# Fitting an antibody Fv to the strand surface of CPE1444

The antibody covers a patch of UPF0213 protein CPE1444, from Clostridium perfringens, that centres on a β-strand rich in aromatic residues. The strand offers both hydrophobic side chains and backbone groups available for hydrogen bonding. Beside it lie a helix presenting a leucine and a glutamate, and a polar loop of serines and lysines.

Target sequence: MNYVYILKCKDESLYTGWTNNLEKRIKAHNNGCGAKYTRGRGPVKLVYFEFFENKREAQSREYYIKKLTRNQKLQLISSKSIKEENYEKEINL

Starting Fv: VH: QVQLVQSGAEVKKPGASVKVSCKASGYNFRLALTHWVRQAPGQGLEWMGYILAILGNTKYNEKFKGKATMTSDTSASTAYMELSSLRSDDTAVYYCARVLGHAHASDYWGQGTTVTVSS VL: DIVMTQSPSTLSASVGDRVTITCKASQSVGNYLAWYQQKPGKAPKLLISDATKLQSGVPSRFSGSGSGTEFTLTISSLQPDDFATYFCQQYSQLPLTFGQGTKLEIK

Predicted complex (target, then binder):
């Protein structure tokens, strides 16, 4: 099972990641073993996630989300998903 | 196998409250969203909100803020929705549904709980 | 809120017919659209997710197409079990919204 997720750090910064085990990954981030970016910024809060059966789809989606601006990530987190047409236009640019 | 089993039908008087339960099995309840959807008699479907059990995070349709309260008991793999200050127009079938993550469809549904509000 | 409008509201058809139900969104929802089937007294059943992806266990006579603002559910050869009400739903943004439904009746 593949997850693409966004964590909100204690300092309000946003971290995007991919994992095959979301619960263990969140625990690792909170234990300082998840990523360099989140180390020292704990505790982290899971604020967004998507599920994919296909690993390649998850990795592609993670790459797309990582390129979003902070405002676009906040729109995604507030449940205003990025429209499919905007996604396609960004990839083509 | 994925299953959501809801509590039985309720008949209430105006001004009362009701708490509907939705017991999940066959999946990781903590990491799924549980959505609540209502259907008034002879009407379509209305999304009420969701809860993410691992953090207790909720999102409500603005229409139902102050009416509905969504909670969960992770140890029992059970989601709850409480409706307060019931009125006759709260009469509906209330469904819970599993959603695997944000921007996903509702792939498994509970059987529904009929709430009837009458004098 | 994104308004989902289905057409027709009621559709009469015979077993073996090809039927098409249309769903229009008031603004683009990308491919974040699902189709559900609901029979009287039963919960909705997911048929199609992400506009075109057939749910496991759903017969191949069901198909979905479209993106953005216009979507179509097609049943290629109608069976007796297919008489039900069909709903589209967008999950691009909150609040999530459903179409008003299309009742598919036996002619």
């Amino acid at each position: 099972m593949n997850y693409v997720y966004i964590l909100k750090c204690k300092d309000e910064s946003l971290y995007t990641g991919w994992t095959n085990n979301l619960e263990k990954r969140i625990k690792a981030h909170n234990n300082g073993c998840g990523a360099k970016y989140t180390r020292g910024r704990g505790p982290v809060k899971l604020v967004y996630f998507e599920f994919f059966e296909n690993k390649r789809e998850a990795q592609s989606r993670e790459y797309y989300i990582k390129k979003l601006t902070r405002n676009q990530k906040l729109q995604l987190i507030s449940s205003k998903s990025i429209k499919e047409e905007n996604y396609e236009k960004e990839i083509n640019l | 196998q994925v299953q959501l089993v809801q509590s039985g039908a309720e008949v209430k008087k105006p001004g009362a409250s009701v708490k509907v339960s939705c017991k999940a099995s066959g999946y990781n309840f903590r990491l799924a969203l549980t959505h609540w959807v209502r259907q008034a008699p002879g009407q379509g479907l209305e999304w009420m909100g969701y809860i993410l059990a691992i953090l207790g995070n909720t999102k409500y349709n603005e229409k139902f803020k102050g009416k509905a309260t969504m909670t969960s008991d992770t140890s029992a793999s059970t989601a709850y929705m409480e409706l307060s200050s019931l009125r006759s127009d709260d009469t509906a079938v209330y469904y819970c549904a599993r959603v695997l993550g944000h921007a996903h469809a509702s792939d498994y549904w509970g059987q529904g709980t009929t709430v009837t509000v009458s004098s | 809120d994104i308004v989902m409008t289905q057409s027709p509201s009621t559709l009469s058809a015979s077993v073996g017919d090809r039927v098409t139900i249309t769903c229009k969104a008031s603004q683009s929802v990308g491919n974040y659209l699902a189709w559900y089937q609901q029979k009287p007294g039963k919960a909705p059943k997911l048929l199609i997710s992400d506009a075109t992806k057939l749910q496991s266990g759903v017969p191949s006579r069901f198909s979905g197409s479209g993106s953005g603002t216009e979507f179509t559910l097609t049943i290629s050869s109608l069976q007796p079990d297919d008489f039900a009400t069909y709903f589209c739903q967008q999950y691009s943004q909150l609040p999530l919204t459903f179409g008003q439904g299309t009742k598919l009746e036996i002619k």

All structures and binding outcomes here come from prediction, not experiment. Numbering runs sequentially along each chain, and binder residues are marked VH or VL.

In the starting model, CDR-H3 lies along the strand. VH His102 pairs backbone to backbone with target Phe49, VH His104 hydrogen-bonds to the backbone of Phe51, and VH Leu100 rests against that same phenylalanine. CDR-H2 covers target Leu46 and Phe49, CDR-H1 meets the helix at Leu22 and Glu23, and VL holds the polar loop.

## Step 1: VH L31E/N57I/H104S

The VH L31E/N57I/H104S variant is predicted to bind less avidly than the starting design. VH Leu31 lay against target Leu22 and Glu23, VH Asn57 grazed Leu46, and VH His104 touched Glu50 while bonding to the Phe51 backbone. Serine may be too short to keep that bond, but the variant has no reliable pose in which to check.

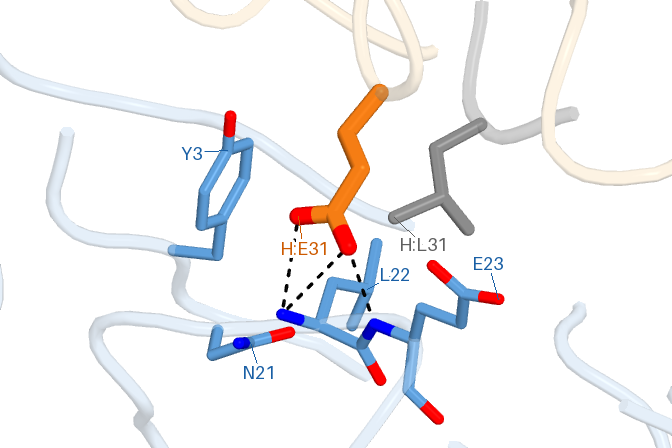
VH L31E near target Tyr3, Asn21, Leu22 and Glu23, with the old side chain gray, the new one orange and target residues blue. Here and below, any dashes link polar atoms that lie close in one sampled model; the description keeps to bonds found in a majority of the models.

## Step 2: VH K59F/L100I and VL Y32W

Modelled next is VH K59F/L100I with VL Y32W, which appears to impair binding. VH Lys59 and VL Tyr32 only skimmed the target, whereas VH Leu100 sat against Phe51. A β-branched isoleucine might fit that ring less well, though the new placement is too uncertain to say.

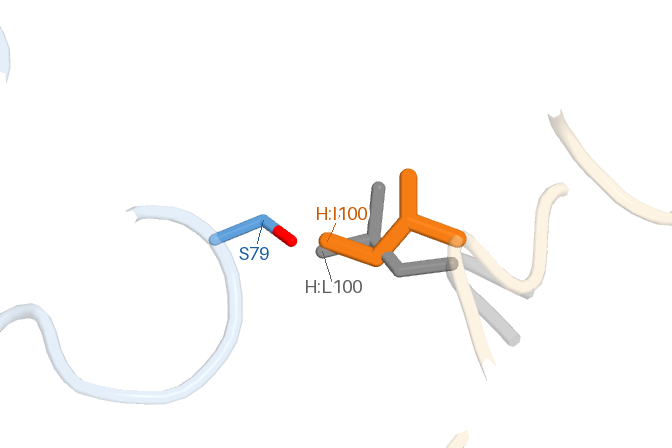
VH L100I with target Ser79, the old binder superposed on the new pose.

## Step 3: VH H104N and VL Q93I

With VH H104N and VL Q93I, predicted affinity edges slightly above that of the starting design. VH Asn104 gives up the histidine's contact with target Glu50 but keeps the bond to the Phe51 backbone, so a small amide seems sufficient. VL Ile93 leans on target Lys83, where the glutamine met Ser79. Either mutation could supply the gain, and both are carried forward.

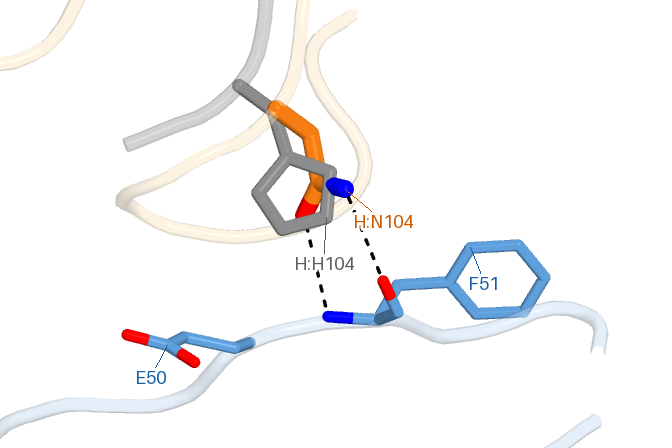
VH H104N beside target Glu50 and Phe51.

## Step 4: VH L31E/N104Y and VL S92N

The variant with VH L31E/N104Y and VL S92N is expected to bind less tightly than the best design so far. It replaces the leucine on the helix, the asparagine bonded to target Phe51, and a serine brushing Ser79 and Lys80. Tyrosine could be too bulky to mimic the amide, but no dependable complex emerges.

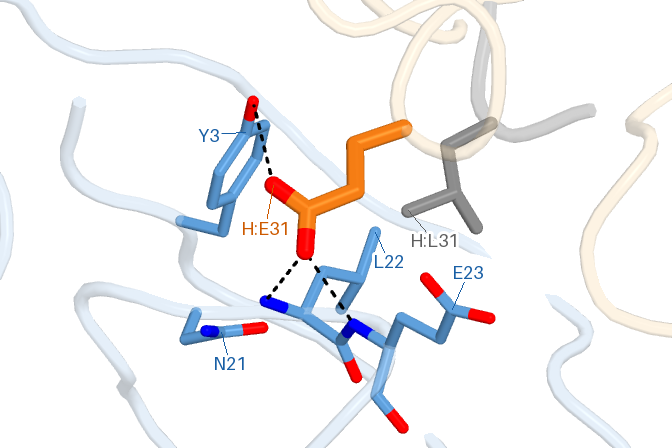
VH L31E with target Tyr3, Asn21, Leu22 and Glu23.

## Step 5: VH N28R/L100W and VL S28K/L96W

In the model, VH N28R/L100W with VL S28K/L96W appears to weaken binding severely. VH Asn28 was hydrogen-bonded to target Glu23 and VH Leu100 lay on Phe51, while the VL positions made little or no contact. Every replacement is larger, so crowding is plausible, although the pose is unresolved.

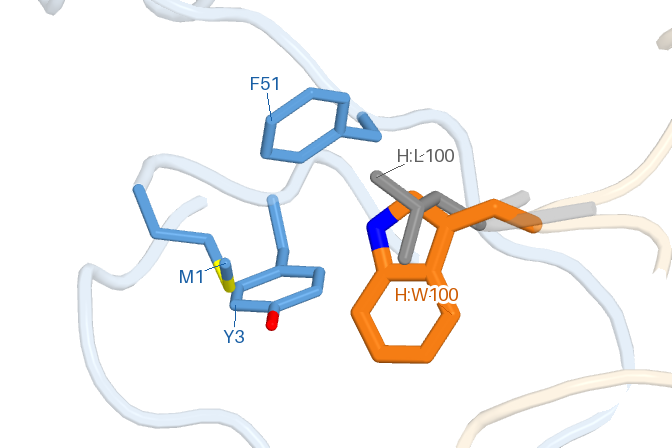
VH L100W among target Met1, Tyr3 and Phe51.

## Step 6: VH L31E/L33F/G56D

The computed affinity of VH L31E/L33F/G56D sinks far below that of the best design so far. Of the original residues, only VH Leu31 steadily touched the target, at Leu22 and Glu23. The variant cannot be placed with confidence, and the contacts do not explain so large a loss.

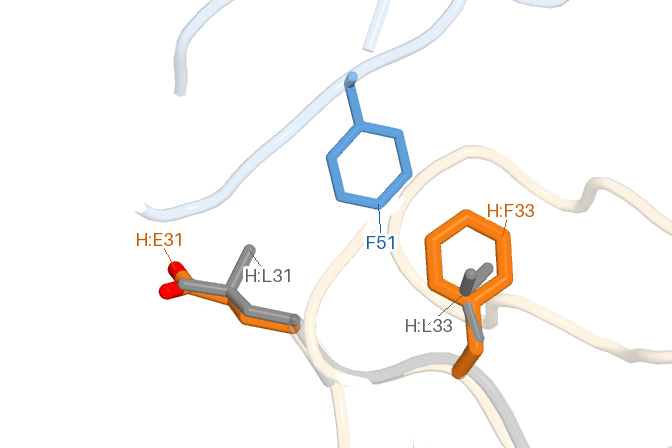
VH L31E/L33F with target Phe51, the old binder overlaid on the new pose.

## Step 7: VH R30K and VL S28H/Y91Q

VH R30K with VL S28H/Y91Q is predicted, with some doubt, to bind less avidly than the best design so far. VH Lys30 keeps the salt bridge to target Glu23 but lacks the arginine's packing. VL His28 reaches Glu85, while VL Gln91 loses the tyrosine's backbone bond to Lys80. As the Fv shifts, VL Leu94 gains Ser79, but VH Asn28, Leu31 and Leu55 let go of target Glu23, Leu22 and Leu46, respectively. The new loop contacts may not repay these losses.

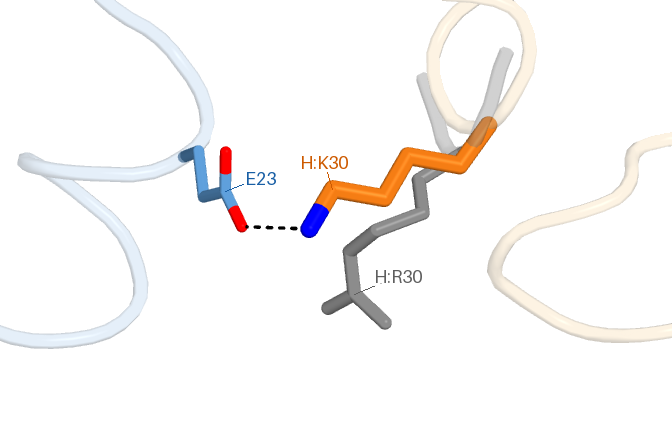
VH R30K beside target Glu23.

## Step 8: VH L55V/L100H/H102F and VL S92N

Modelling VH L55V/L100H/H102F with VL S92N suggests that binding is essentially unaffected. VH Phe102 preserves the backbone pairing with target Phe49 and spreads onto Ser81, Ile82 and Tyr87, but forfeits the histidine's other hydrogen bonds. VH His100 still covers Phe51, and VL Asn92 bonds to Lys80. In the shifted pose, VH Val55 meets Lys89 in place of Leu46. Gains and losses seem to cancel, and the mutations are not kept.

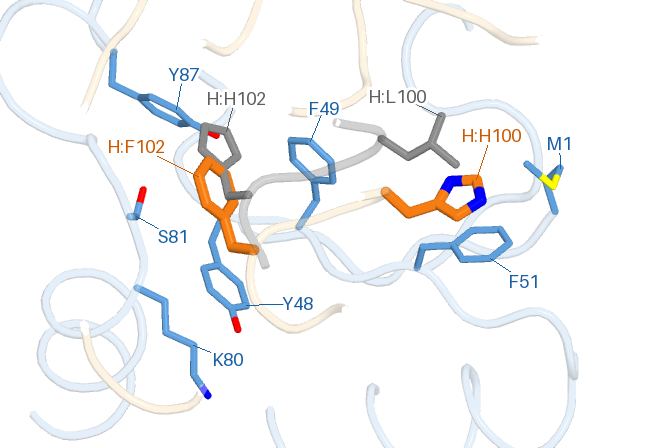
VH L100H/H102F with target Met1, Tyr48, Phe49, Phe51, Lys80, Ser81 and Tyr87.

## Step 9: VH N104Q and VL Y32L/L94K

With VH N104Q and VL Y32L/L94K, predicted affinity stays level with the best design so far. VH Gln104 retains the bond to the target's Phe51 backbone, and VL Leu32 remains peripheral. VL Lys94 keeps the main-chain pairing with Ser79, which needs no particular side chain, and adds a bond to the Ser78 backbone. The Fv moves, gaining loop contacts but breaking the bond from VH Asn28 to Glu23. Nothing is carried forward.

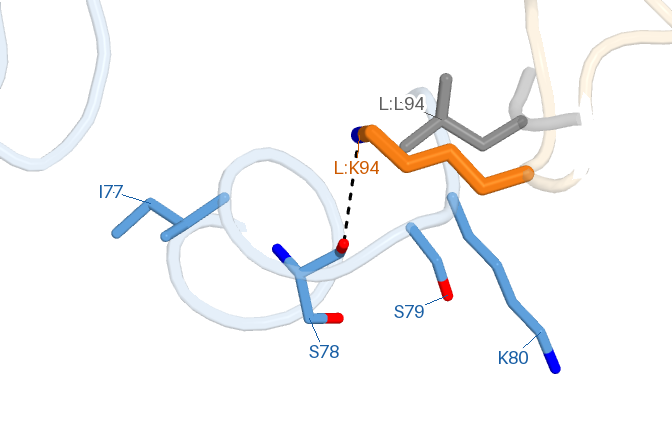
VL L94K along target Ile77, Ser78, Ser79 and Lys80.

## Step 10: VH I54L/N104Q and VL S92N

The variant with VH I54L/N104Q and VL S92N is expected to bind about as well as the best design so far. VH Leu54 settles against target Glu23 and Leu93, where isoleucine only grazed Ile26 and Leu46. VH Gln104 adds packing to its Phe51 bond, and VL Asn92 bonds to Lys80. The pose shifts and VH Asn28 again releases Glu23, perhaps offsetting these gains. The set is left behind.

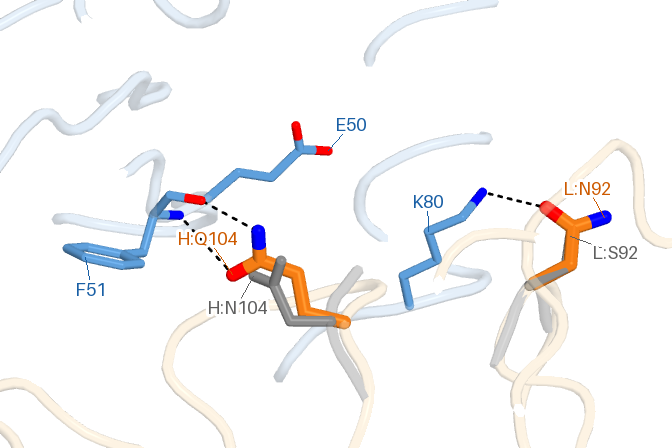
VL S92N and VH N104Q with target Glu50, Phe51 and Lys80, the old binder superposed on the new pose.

## Step 11: VH L100V/A103Q

Here the model carries VH L100V/A103Q, which appears to impair binding greatly. VH Leu100 and VH Ala103 sat against target Phe51 and Glu50, respectively. Valine may fall short of the ring, or glutamine may sit poorly beside the strand. Without a trustworthy pose, both remain conjecture.

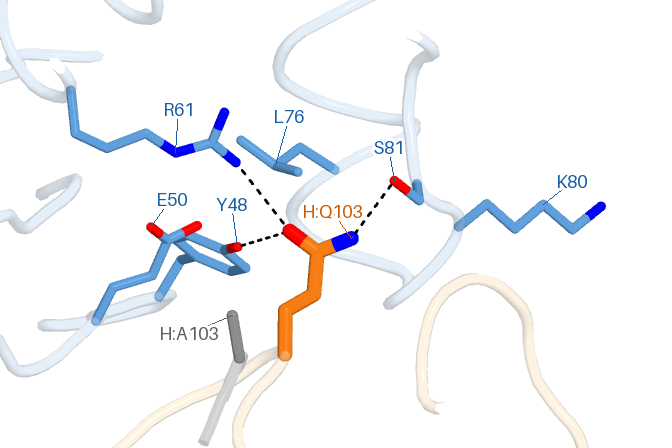
VH A103Q with target Tyr48, Glu50, Arg61, Leu76, Lys80 and Ser81.

## Step 12: VH H102N/N104Q and VL Y32L/L94K

For VH H102N/N104Q with VL Y32L/L94K, computed affinity drops far below that of the best design so far. The other three mutations were neutral together in step 9, which singles out VH H102N in this background. The histidine nestled against target Tyr48, Phe49 and Lys80. Asparagine can hydrogen-bond but presumably lacks the surface to fill that site, and no convincing pose is found.

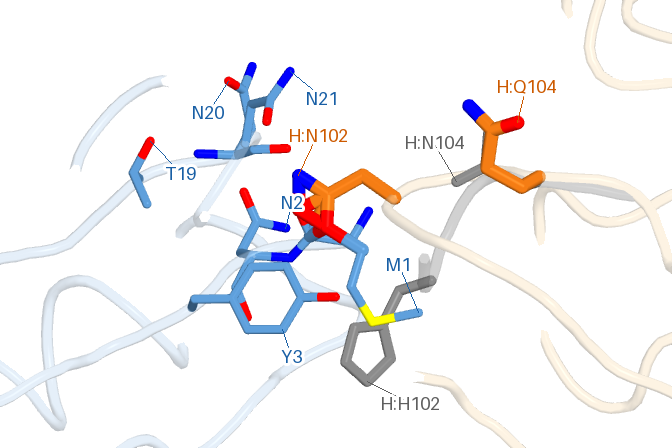
VH H102N/N104Q with target Met1, Asn2, Tyr3, Thr19, Asn20 and Asn21, the old binder overlaid on the new pose.

## Step 13: VH L31E/L33F/N57E and VL N31K

VH L31E/L33F/N57E with VL N31K is predicted to bind far more avidly than the best design so far. VH Phe33 reaches target Phe49, where leucine made no lasting contact. VH Glu31 stays against Leu22 and Glu23 and bonds to the Glu23 backbone, despite the like charges. VH Ile54 and VH Leu55 gain Leu46 and Val47, while VH Asn28 loses its bond. VH Glu57 and VL Lys31, like their predecessors, make no steady contact.

Aromatic packing is a tempting explanation, but VH L31E/L33F also appeared in step 6, with the opposite result. The accompanying mutations evidently matter in ways the contacts do not reveal. All four are kept.

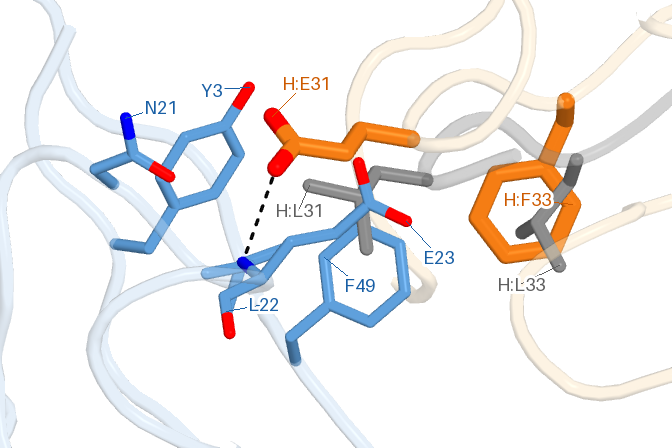
VH L31E/L33F with target Tyr3, Asn21, Leu22, Glu23 and Phe49.

## Step 14: VH I54L/G56D/A105P

When modelled, VH I54L/G56D/A105P appears to enhance binding further. VH Leu54 trades target Leu46 for Leu22 while staying on Glu23. VH Leu100 picks up Met1, as VH Glu31 leaves Leu22 and VH Leu55 leaves Val47. Neither VH Asp56 nor VH Pro105 steadily touches the target, though proline may stiffen CDR-H3. All three are carried forward.

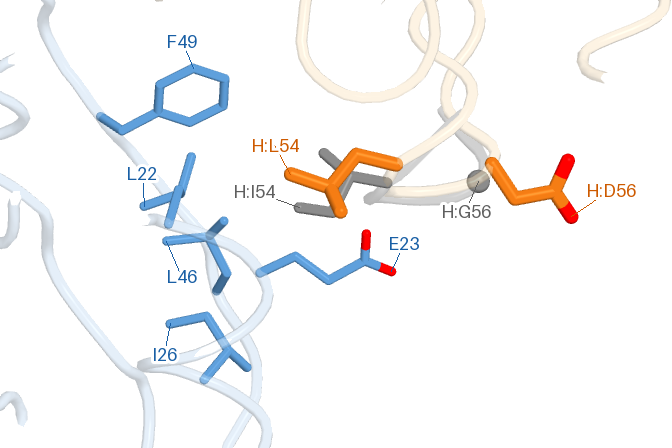
VH I54L/G56D with target Leu22, Glu23, Ile26, Leu46 and Phe49.

## Step 15: VH L55A/D56S/N104Q and VL L94V

With VH L55A/D56S/N104Q and VL L94V, expected affinity falls far below that of the best design so far. VH Leu55 covered target Leu46, and VL Leu94 lay on Lys80 and Ile82. In the shifted pose, VH Ala55 meets Tyr87 and VL Val94 has no stable partner. VH Gln104 holds its Phe51 bond, and VH Ser56 bonds to target Asn86 and Glu90. New polar contacts seem a poor substitute for the packing lost.

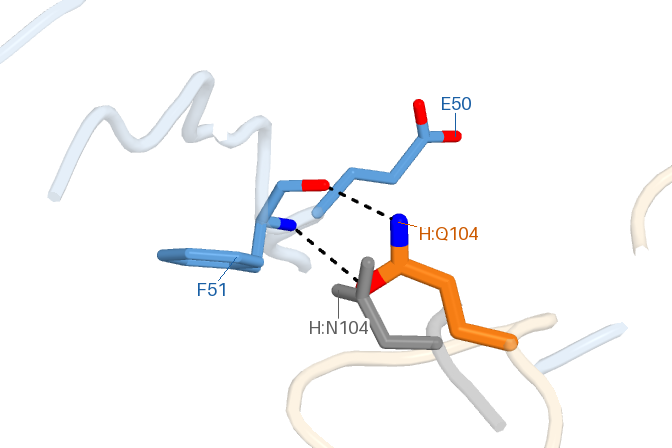
VH N104Q beside target Glu50 and Phe51.

## Step 16: VH L55M/K59D/H102G

The VH L55M/K59D/H102G variant is predicted to bind far less avidly than the best design so far. VH Leu55 rested on target Leu46, and VH Lys59 merely brushed Ser81. Glycine removes the ring that lay against Tyr48, Phe49 and Lys80 and may loosen CDR-H3. That would agree with step 12, but the mutation is not isolated and the pose is uncertain.

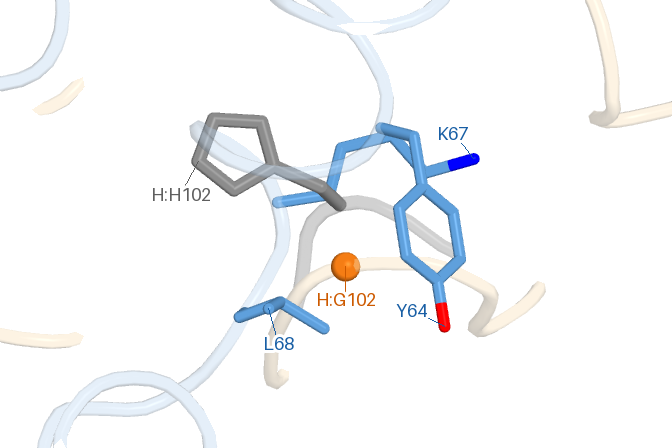
VH H102G with target Tyr64, Lys67 and Leu68, the old binder superposed on the new pose.

## Step 17: VH L52V/A103I and VL K53R

In the model, VH L52V/A103I with VL K53R appears to strengthen binding. VH Ile103 presents a larger side chain to target Glu50, and VL Arg53 preserves the salt bridge to target Glu57. VH Val52 and VH His102 ease off Phe49 as VH Leu55 moves onto it, and VL Leu94 gains Ser79. VH Glu31 loses its bond to Glu23. A better fit around the strand may account for the gain, and all three mutations are kept.

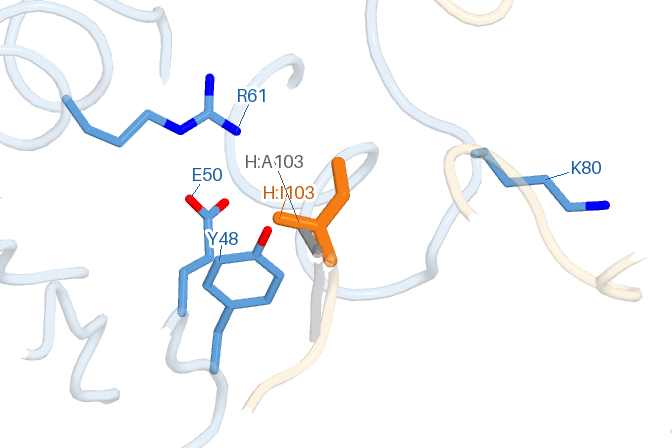
VH A103I among target Tyr48, Glu50, Arg61 and Lys80.

## What the target wants from a binder

The best design overall comes from step 17 and is predicted to bind far better than the start, with a confidently modelled interface. It carries VH L31E/L33F/L52V/I54L/G56D/N57E/A103I/H104N/A105P and VL N31K/K53R/Q93I.

Final Fv: VH: QVQLVQSGAEVKKPGASVKVSCKASGYNFREAFTHWVRQAPGQGLEWMGYIVALLDETKYNEKFKGKATMTSDTSASTAYMELSSLRSDDTAVYYCARVLGHINPSDYWGQGTTVTVSS VL: DIVMTQSPSTLSASVGDRVTITCKASQSVGKYLAWYQQKPGKAPKLLISDATRLQSGVPSRFSGSGSGTEFTLTISSLQPDDFATYFCQQYSILPLTFGQGTKLEIK

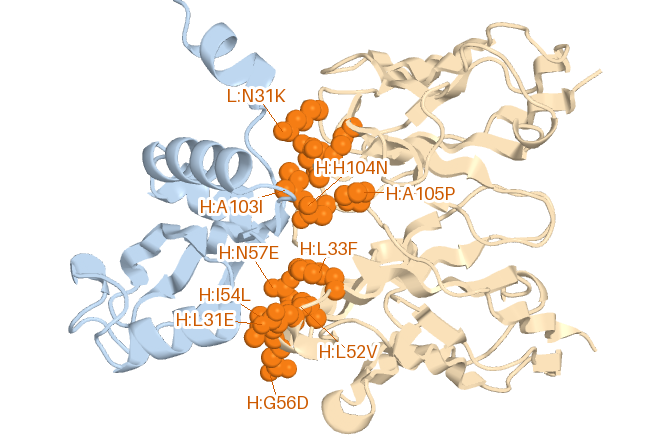
The final complex, with the target pale blue, the binder pale orange and side chains that differ from the start as orange spheres.

The predictions favor a CDR-H3 that pairs with the target strand and covers its side chains. That means a ring at VH 102 against Tyr48, leucine at VH 100 on Phe51, isoleucine at VH 103 on Glu50, and a hydrogen-bonding residue such as asparagine at VH 104 for the Phe51 backbone. Histidine serves at VH 102, and phenylalanine is tolerated there in a set that includes VH His100.

Around this core, the models favor hydrophobic cover for target Leu22, Leu46 and Phe49, supplied by VH Phe33, Leu54 and Leu55. At the rim, VH Arg30 and VL Arg53 form salt bridges with target Glu23 and Glu57, VL Tyr32 bonds to Arg61, and VL Leu94 rests on Ser79.

The predictions argue most clearly against removing the ring at VH 102. More tentatively, since these came with other mutations, they disfavor β-branched residues or tryptophan at VH 100, serine or tyrosine at VH 104, and shortening VH Leu55 and VL Leu94 together. Variants that shift the Fv and collect extra contacts on the polar loop bring no predicted gain.